# Mutants of a nanobody directed at a UBC core domain-containing protein

The target was a UBC core domain-containing protein from Cyperoideae.

Target sequence: MSAYARRRLKQDFLELEKNPSSRIFGVLRNNDLMIWDVIICGPKDTPWEEGIFQLSLEFSEDYPHAPPIAKFISRMFHPNVFEDGTVCLDILLYNNCWTPAWSSYSLLIAIQSILCDPFIHSAANFEAAKLFDTDRRAYNRRVFEIVELSWNSEDLPFN

Starting nanobody, numbered sequentially along the chain: EVQLVESGGGLVQPGGSLRLSCAASGFTIIGGDIIGWVRRAPGKGEELVARIFVGGGVTSYADSVKGRFTISADISKNTAYLQMNSLRVEDTAVYYCAKRTIGLSGGGKPIEYWGQGTLVTVSS

Folding the sequences together gives this model.
């Protein structure tokens, strides 16, 4: 059991809670610091703006020396998100790109930011990257569908 | 007992305004909640008119009410609101408040609550 990892995660979670203006909201799954359930609201003035996207962070005992696994639970259509929801960023995938200088709050801000500013040359979703690059209107229509799905409840008339 | 109670409906002339309230009882509205207003007019099905994700303040409106209606939530008062301006005869309906919490963990269904409705009549 790493007291160091838990101490850093407590600090990072407090940083998230103290910054509600980020429009990122999280809870600890079953009061476990090692698993966060997060809602990322889409960046303002973008096609993502009205979206409320659910994402999980799963930490290891090596945190902050190893990144968490970041995975969207909400259905996504984005160049840097795999079909299973896994976030495809170099800082998350390769140990030599992550540093302990990253906080989980700053990571979540970066994930929110890439929603409207994808890296299409290292795409996890080729169809999304192709539409973003070659047919932005079609890409935005798919994003609007994803935004609507982010509100989803099968039992609510909201959809 | 857990419930949502709507109030503020009534008779109003076209062009008038009403403010509907949706007070939560037996539970606390939290940042992870979605609250919506749904209306049912004679001869029409249910129409979602407005919804808010409380924690982010993110809102969404039906095209029929955009620019006229405003949804809000006040956690400190445990209440959500629908401000209805520039009312039209076609806005006449029973208005229901509904709430669910976004499911942040797998396996469980979202908990959903509905109010009993409040009648809004827009008529000369």
């Amino acid at each position: 059991m790493s007291a160091y990892a838990r101490r850093r995660l407590k600090q990072d979670f407090l940083e998230l809670e103290k910054n509600p203006s980020s429009r990122i909201f999280g809870v600890l799954r079953n009061n476990d610091l090692m698993i966060w359930d997060v809602i990322i609201c889409g960046p303002k003035d973008t096609p993502w703006e009205e979206g409320i996207f659910q994402l999980s962070l799963e930490f290891s005992e090596d945190y902050p020396h190893a990144p968490p696994i970041a995975k969207f639970i909400s259905r996504m259509f984005h160049p840097n998100v795999f079909e299973d929801g896994t976030v495809c960023l170099d800082i998350l995938l390769y140990n030599n790109c992550w540093t302990p200088a990253w906080s989980s709050y700053s990571l979540l801000i970066a994930i929110q930011s890439i929603l409207c500013d994808p890296f299409i040359h290292s795409a996890a979703n080729f169809e999304a990257a192709k539409l973003f690059d070659t047919d932005r209107r079609a890409y935005n229509r798919r994003v609007f569908e994803i935004v609507e799905l982010s509100w989803n409840s099968e039992d609510l008339p909201f959809n | 007992e857990v419930q949502l109670v709507e109030s503020g409906g009534g008779l109003v002339q076209p062009g008038g305004s009403l403010r509907l309230s949706c007070a939560a009882s037996g539970f606390t509205i939290i940042g992870g909640d979605i609250i919506g207003w749904v209306r049912r007019a004679p001869g029409k099905g249910e129409e979602l008119v407005a919804r808010i994700f409380v924690g982010g303040g993110v809102t969404s409106y039906a095209d029929s009410v955009k620019g006229r209606f405003t949804i809000s939530a006040d956690i400190s008062k445990n209440t959500a609101y629908l401000q209805m301006n520039s009312l039209r005869v076609e806005d006449t309906a029973v208005y229901y408040c509904a709430k669910r919490t976004i499911g942040l963990s797998g396996g469980g269904k979202p908990i959903e609550y509905w109010g009993q409705g409040t009648l809004v009549t827009v008529s000369s």

All structures were modeled, and the effects on binding are estimates that have not been tested experimentally.

1. The starting nanobody, as the first template, received aspartate in place of Phe53 (CDR2) and lysine in place of Leu104 (CDR3). Phe53 had packed against target Phe25, Ile39, Cys41 and Ile52, while Leu104 had grazed target Arg29 and Asp37. The pair was predicted to be a major setback. No reliable pose emerged. A charge probably suited the hydrophobic patch poorly, although the two effects were not separated.

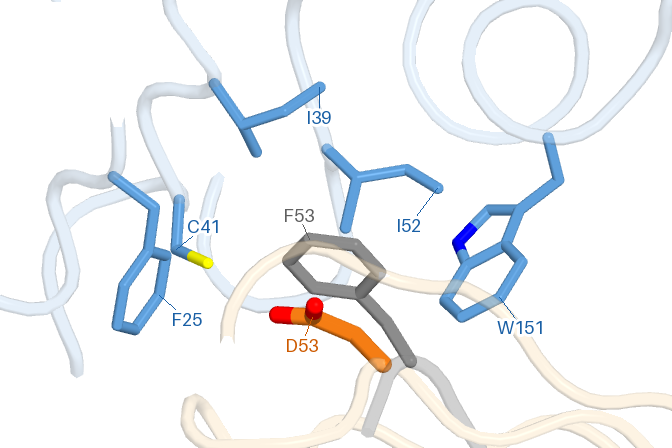
Aspartate (orange) in place of Phe53 (gray), with target Phe25, Ile39, Cys41 and Ile52 (blue). Only one of the repeated predictions is pictured each time, with dashes for its possible hydrogen bonds; the discussion ignores those that don't recur across predictions.

2. Leucine was put in place of Ile34 (CDR1), which had rested on target Phe158. Relative to the template, the mutation seemed to leave modeled complex formation unaffected, and it was not kept. Leu34 reached target Leu156, Pro157 and Phe158, but binder Val58 lost target Cys41 and Ile52, possibly offsetting the gain.

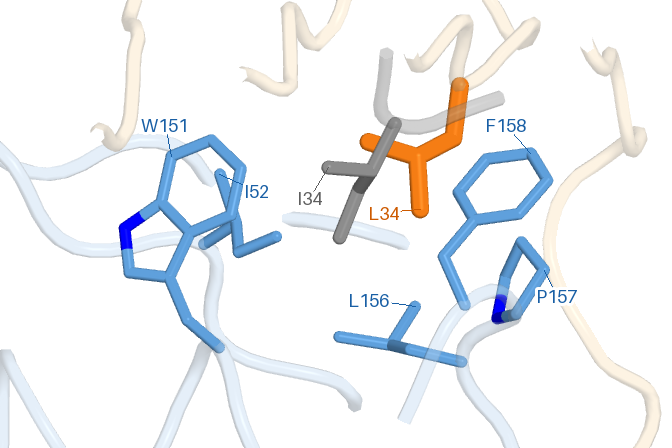
Leucine in place of Ile34, with target Leu156, Pro157 and Phe158.

3. Phenylalanine was put in place of Gly32 (CDR1), which had made no persistent target contact. With this mutation, the binder was expected to outbind the template by a wide margin, and it became the new template. The ring lay against target Phe25, Gly26, Val27 and Ile39, and binder Ser105 gained contact with target Arg29. Phe32 probably buried hydrophobic strand surface that glycine had left uncovered.

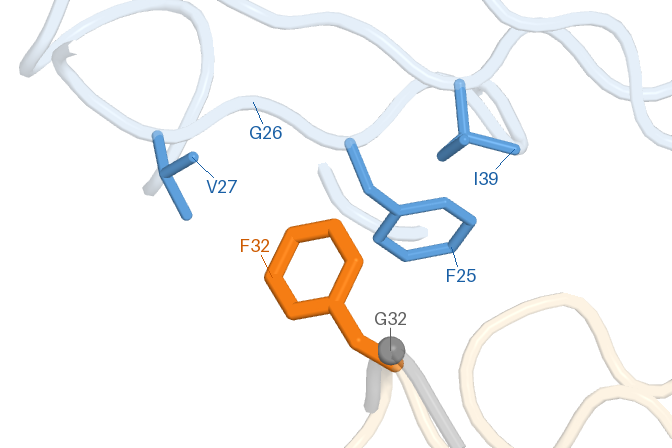
Phenylalanine in place of Gly32, with target Phe25, Gly26, Val27 and Ile39.

4. This mutant carried glutamate in place of Gly103 (CDR3), which had brushed target Gln54. Placed in the template, the mutation shifted predicted binding favorably and was carried forward. Binder Gly56 gained a backbone hydrogen bond to target Arg23, and binder Phe32 lost target Gly26. Glu103 itself found no stable partner, so its contacts did not explain the gain.

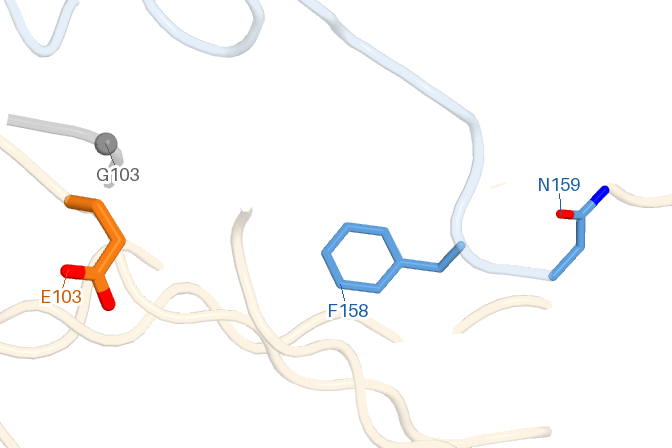
Glutamate in place of Gly103, with target Phe158 and Asn159.

5. Histidine in place of Phe32 was combined with aspartate in place of Val58 (CDR2). Phe32 had covered target Phe25, Val27 and Ile39, and Val58 had met target Cys41, Glu50, Ile52 and Trp151. By prediction, the combination was likely a severe setback. His32 only skimmed target Val27. Asp58 formed a salt bridge with target Arg23 but sat near the like-charged target Glu50. Both lost hydrophobic cover and repulsion may have contributed.

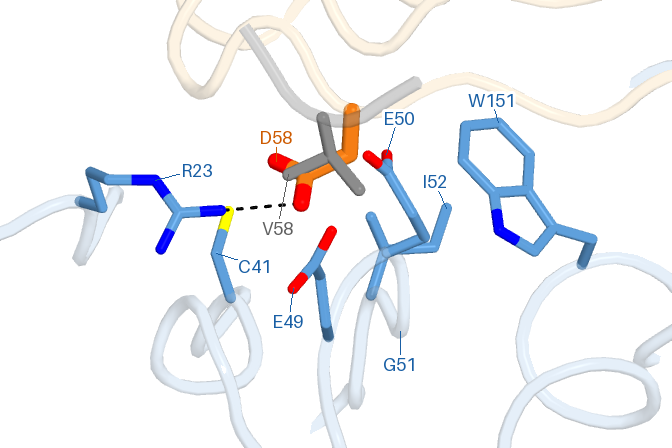
Aspartate in place of Val58, with target Arg23, Cys41, Glu50, Ile52 and Trp151.

6. Methionine was put in place of Arg51 (CDR2), and histidine in place of Leu104. In the template, Arg51 had formed a salt bridge with target Glu148 and leaned on Trp151, while Leu104 had contacted target Val27, Asp37, Ile39 and Gln54. The pair seemed to strongly disfavor modeled complex formation. Met51 touched target Trp151 and Phe158 but could not form the bridge. His104 moved to target Ile73 and Arg29, hydrogen-bonding to the latter. These contacts apparently did not make up for those lost.

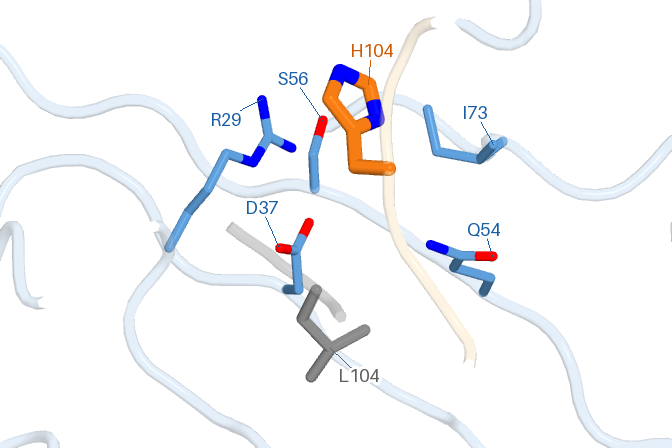
Histidine in place of Leu104, with the old binder laid onto the new pose and target Arg29, Asp37, Gln54 and Ile73 shown.

7. Glutamate was put in place of Gly56 (CDR2), whose backbone had hydrogen-bonded to target Arg23. With this mutation included, the binder was predicted to underperform the template. Glu56 lay against target Arg23, Phe25 and Cys41 without that bond or a salt bridge, and binder Leu104 lost target Val27, Ile39 and Gln54. Making room for a side chain may have disturbed the wider fit.

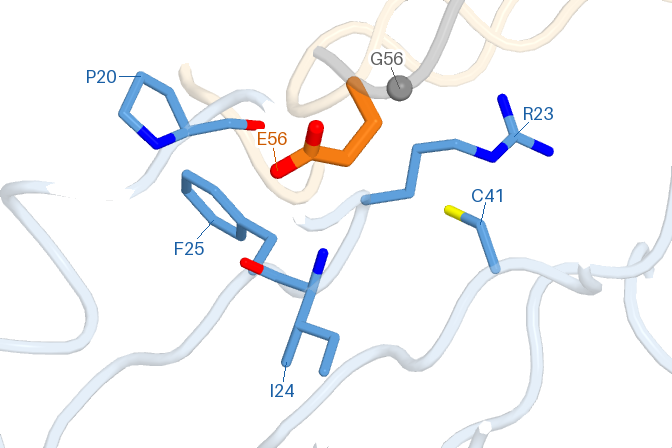
Glutamate in place of Gly56, with target Arg23, Phe25 and Cys41.

8. This mutant had glutamate in place of Arg100 (CDR3), which had hydrogen-bonded to the backbone of target Trp151. Introduced into the template, it shifted computed binding unfavorably. Glu100 touched target Leu156 instead. Glutamate cannot donate a hydrogen bond to a backbone carbonyl, which probably accounted for the decline.

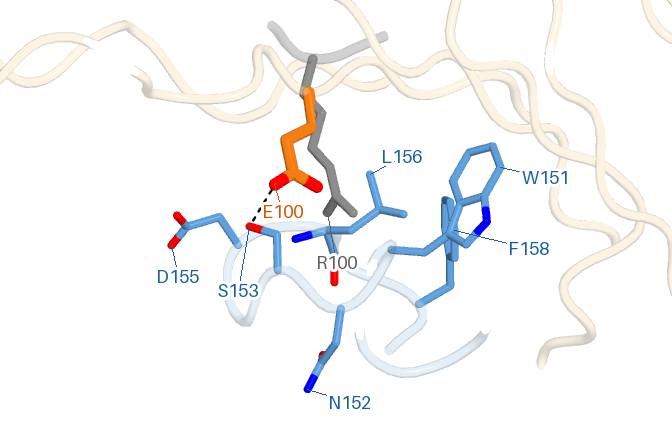
Glutamate in place of Arg100, with target Trp151 and Leu156.

9. Isoleucine was put in place of Val58, which had sat among target Cys41, Glu50, Ile52 and Trp151. The mutation was predicted to be a setback. Ile58 kept the same neighbors, but binder Gly56 lost its bond to target Arg23, and binder Val38 lost target Phe158. The site seemed to have little room for an extra carbon.

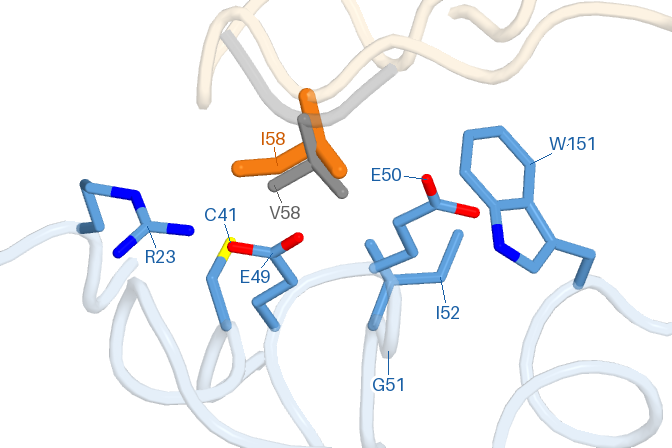
Isoleucine in place of Val58, with target Cys41, Glu50, Ile52 and Trp151.

10. Serine was put in place of Arg51, the partner of target Glu148 and Trp151. Relative to the template, this appeared to strongly disfavor complex formation in the model. Ser51 still touched target Trp151, but the salt bridge was gone. Methionine had shown the same loss, suggesting that the position needed a long, positively charged side chain.

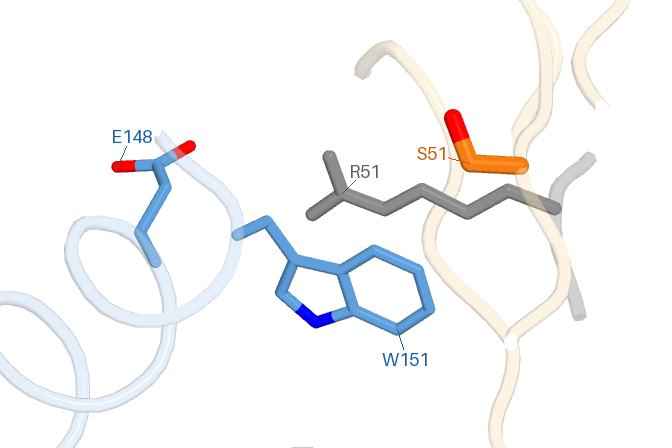
Serine in place of Arg51, with target Glu148 and Trp151.

11. Serine was put in place of Thr59 (CDR2), which had only grazed target Glu50. The resulting binder was expected to track the template closely and was not adopted. Ser59 made the same marginal contact, so the threonine methyl group probably contributed little.

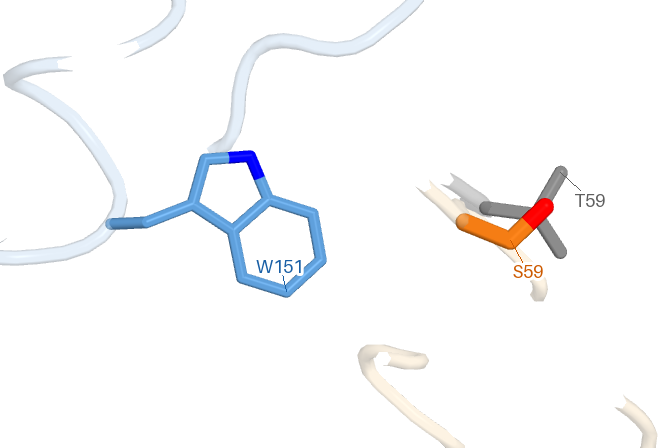
Serine in place of Thr59, with target Trp151.

12. Methionine in place of binder Ile52 (CDR2) accompanied aspartate in place of Ile102 (CDR3). The former isoleucine had brushed target Trp151, and the latter had packed against target Ile39. Placed in the template, the pair shifted predicted binding unfavorably. Met52 remained peripheral, whereas Asp102 held no lasting contact. Loss of hydrophobic packing at position 102 was a plausible cause, but it was not tested alone.

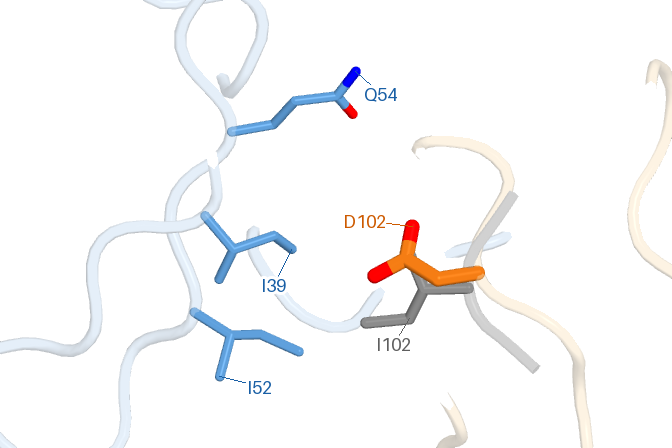
Aspartate in place of Ile102, with target Ile39, Ile52 and Gln54.

13. CDR3 received glycine in place of Ser105 and valine in place of Glu112. Ser105 had rested on target Arg29, and Glu112 had lightly touched target Phe158 and Asn159. The pair was predicted to be an improvement, and this mutant became the template. Gly105 only skimmed target Arg29 and Asp37, as Val112 did target Phe158. These faint contacts did not explain the gain, and neither mutation could be credited separately.

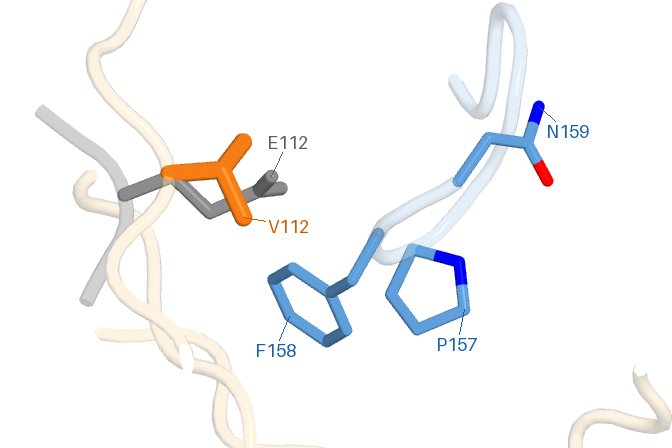
Valine in place of Glu112, with target Pro157, Phe158 and Asn159.

14. Valine was put in place of Ile34, which in this template had contacted target Trp151. The mutation seemed to leave modeled complex formation unchanged and was not retained. Val34 touched target Trp151 and Phe158. Together with the leucine result, this suggested tolerance for aliphatic side chains of similar size.

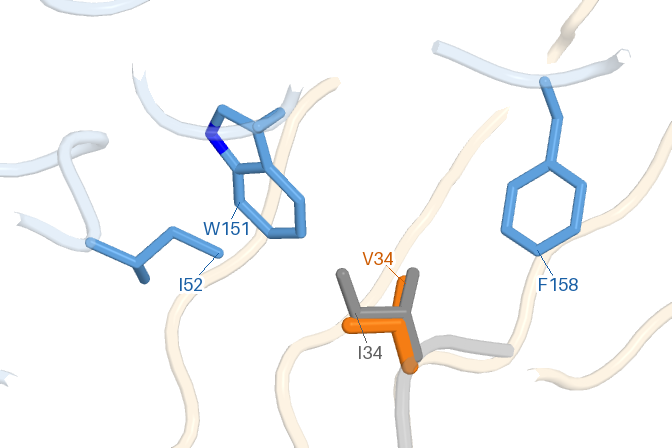
Valine in place of Ile34, with target Trp151 and Phe158.

15. Valine in place of Lys99 (CDR3) was paired with glutamine in place of Arg100. Lys99 had grazed target Phe158, while Arg100 had bonded to the target Trp151 backbone and lain along Leu156 and Phe158. With both mutations, the binder was expected to fall far short of the template. Val99 stayed marginal, and Gln100 kept the packing but lost the bond. Binder Ile102 and Leu104 also left target Ile39, suggesting a broader disturbance of CDR3.

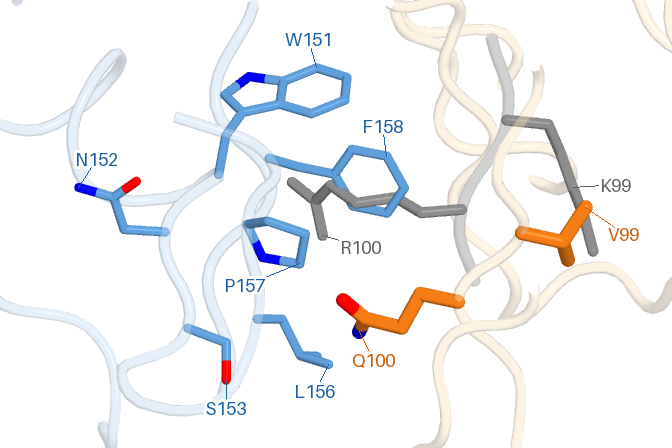
Glutamine in place of Arg100 and valine in place of Lys99, with target Trp151, Leu156 and Phe158.

16. Leucine was put in place of Arg100, the partner of target Trp151, Leu156 and Phe158. In the template, this caused a large unfavorable shift in computed binding. Leu100 retained only target Phe158, and binder Gly56 lost its bond to target Arg23. Every replacement for Arg100 forfeited the hydrogen bond to target Trp151, a likely common cause, although the contacts did not show why glutamate had cost less.

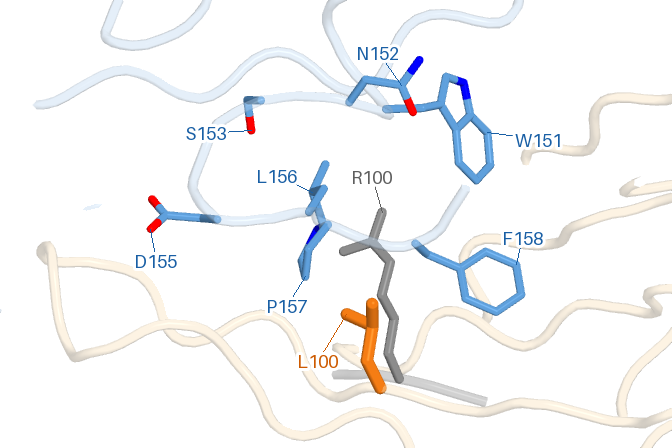
Leucine in place of Arg100, with target Trp151, Leu156 and Phe158.

17. Aspartate was tested alone in place of Val58, which had contacted target Cys41, Glu50, Ile52 and Trp151. It was predicted to be a major setback. Asp58 again formed a salt bridge with target Arg23, but no longer reached target Trp151. The bridge probably did not repay the cost of placing a carboxylate in a largely nonpolar site beside target Glu50.

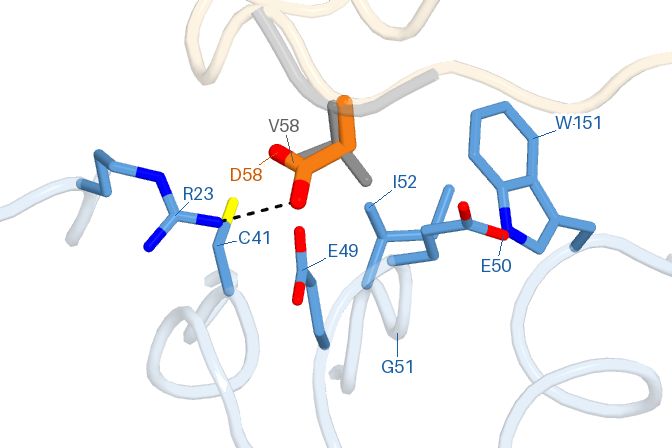
Aspartate in place of Val58, with target Arg23, Cys41, Glu50 and Ile52.

18. Valine was put in place of Phe53, which had spanned target Phe25, Ile39, Cys41, Ile52 and Trp151. Relative to the template, it seemed to strongly disfavor modeled complex formation. Val53 reached only target Ile52, and binder Arg51 and Gly56 lost their polar links to the target. Hydrophobicity alone appeared insufficient without the breadth of the ring.

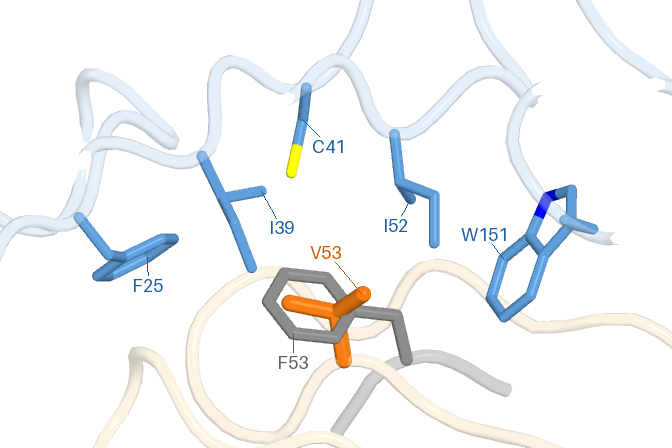
Valine in place of Phe53, with target Phe25, Ile39, Cys41, Ile52 and Trp151.

The best design overall was mutant 13, which carried Phe32, Glu103, Gly105 and Val112. Its interface was modeled with confidence, and it was predicted to bind far better than the starting nanobody.

Final sequence: EVQLVESGGGLVQPGGSLRLSCAASGFTIIGFDIIGWVRRAPGKGEELVARIFVGGGVTSYADSVKGRFTISADISKNTAYLQMNSLRVEDTAVYYCAKRTIELGGGGKPIVYWGQGTLVTVSS

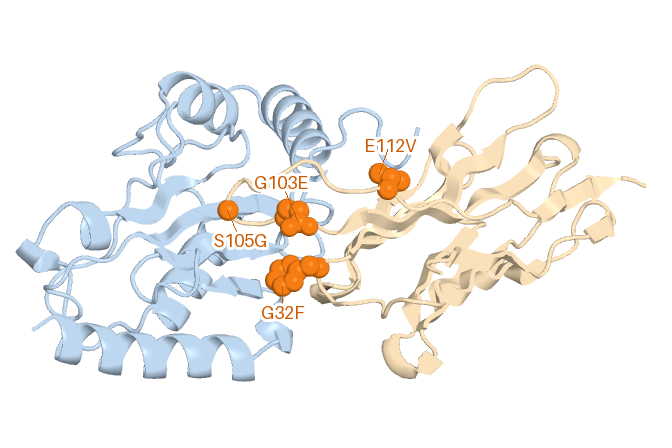
The final complex, with the target pale blue, the binder pale orange and the side chains that differ from the start as orange spheres.

The predictions favored a binder that covered the target's hydrophobic strands around Phe25, Val27, Ile39, Cys41 and Ile52. This called for phenylalanines at binder positions 32 and 53, a compact valine at 58 and, on evidence from paired mutations only, aliphatic residues at 102 and 104. They also favored arginine at 51 to pair with target Glu148, arginine at 100 to bond to the target Trp151 backbone, and glycine at 56 beside target Arg23. Binder positions 34 and 59 tolerated conservative changes, while Glu103 and the Gly105 and Val112 pair were preferred without a clear structural reason. The changes to avoid were polar or charged groups on the hydrophobic patch, a smaller side chain at 53, added bulk at 56 or 58, and removal of either arginine.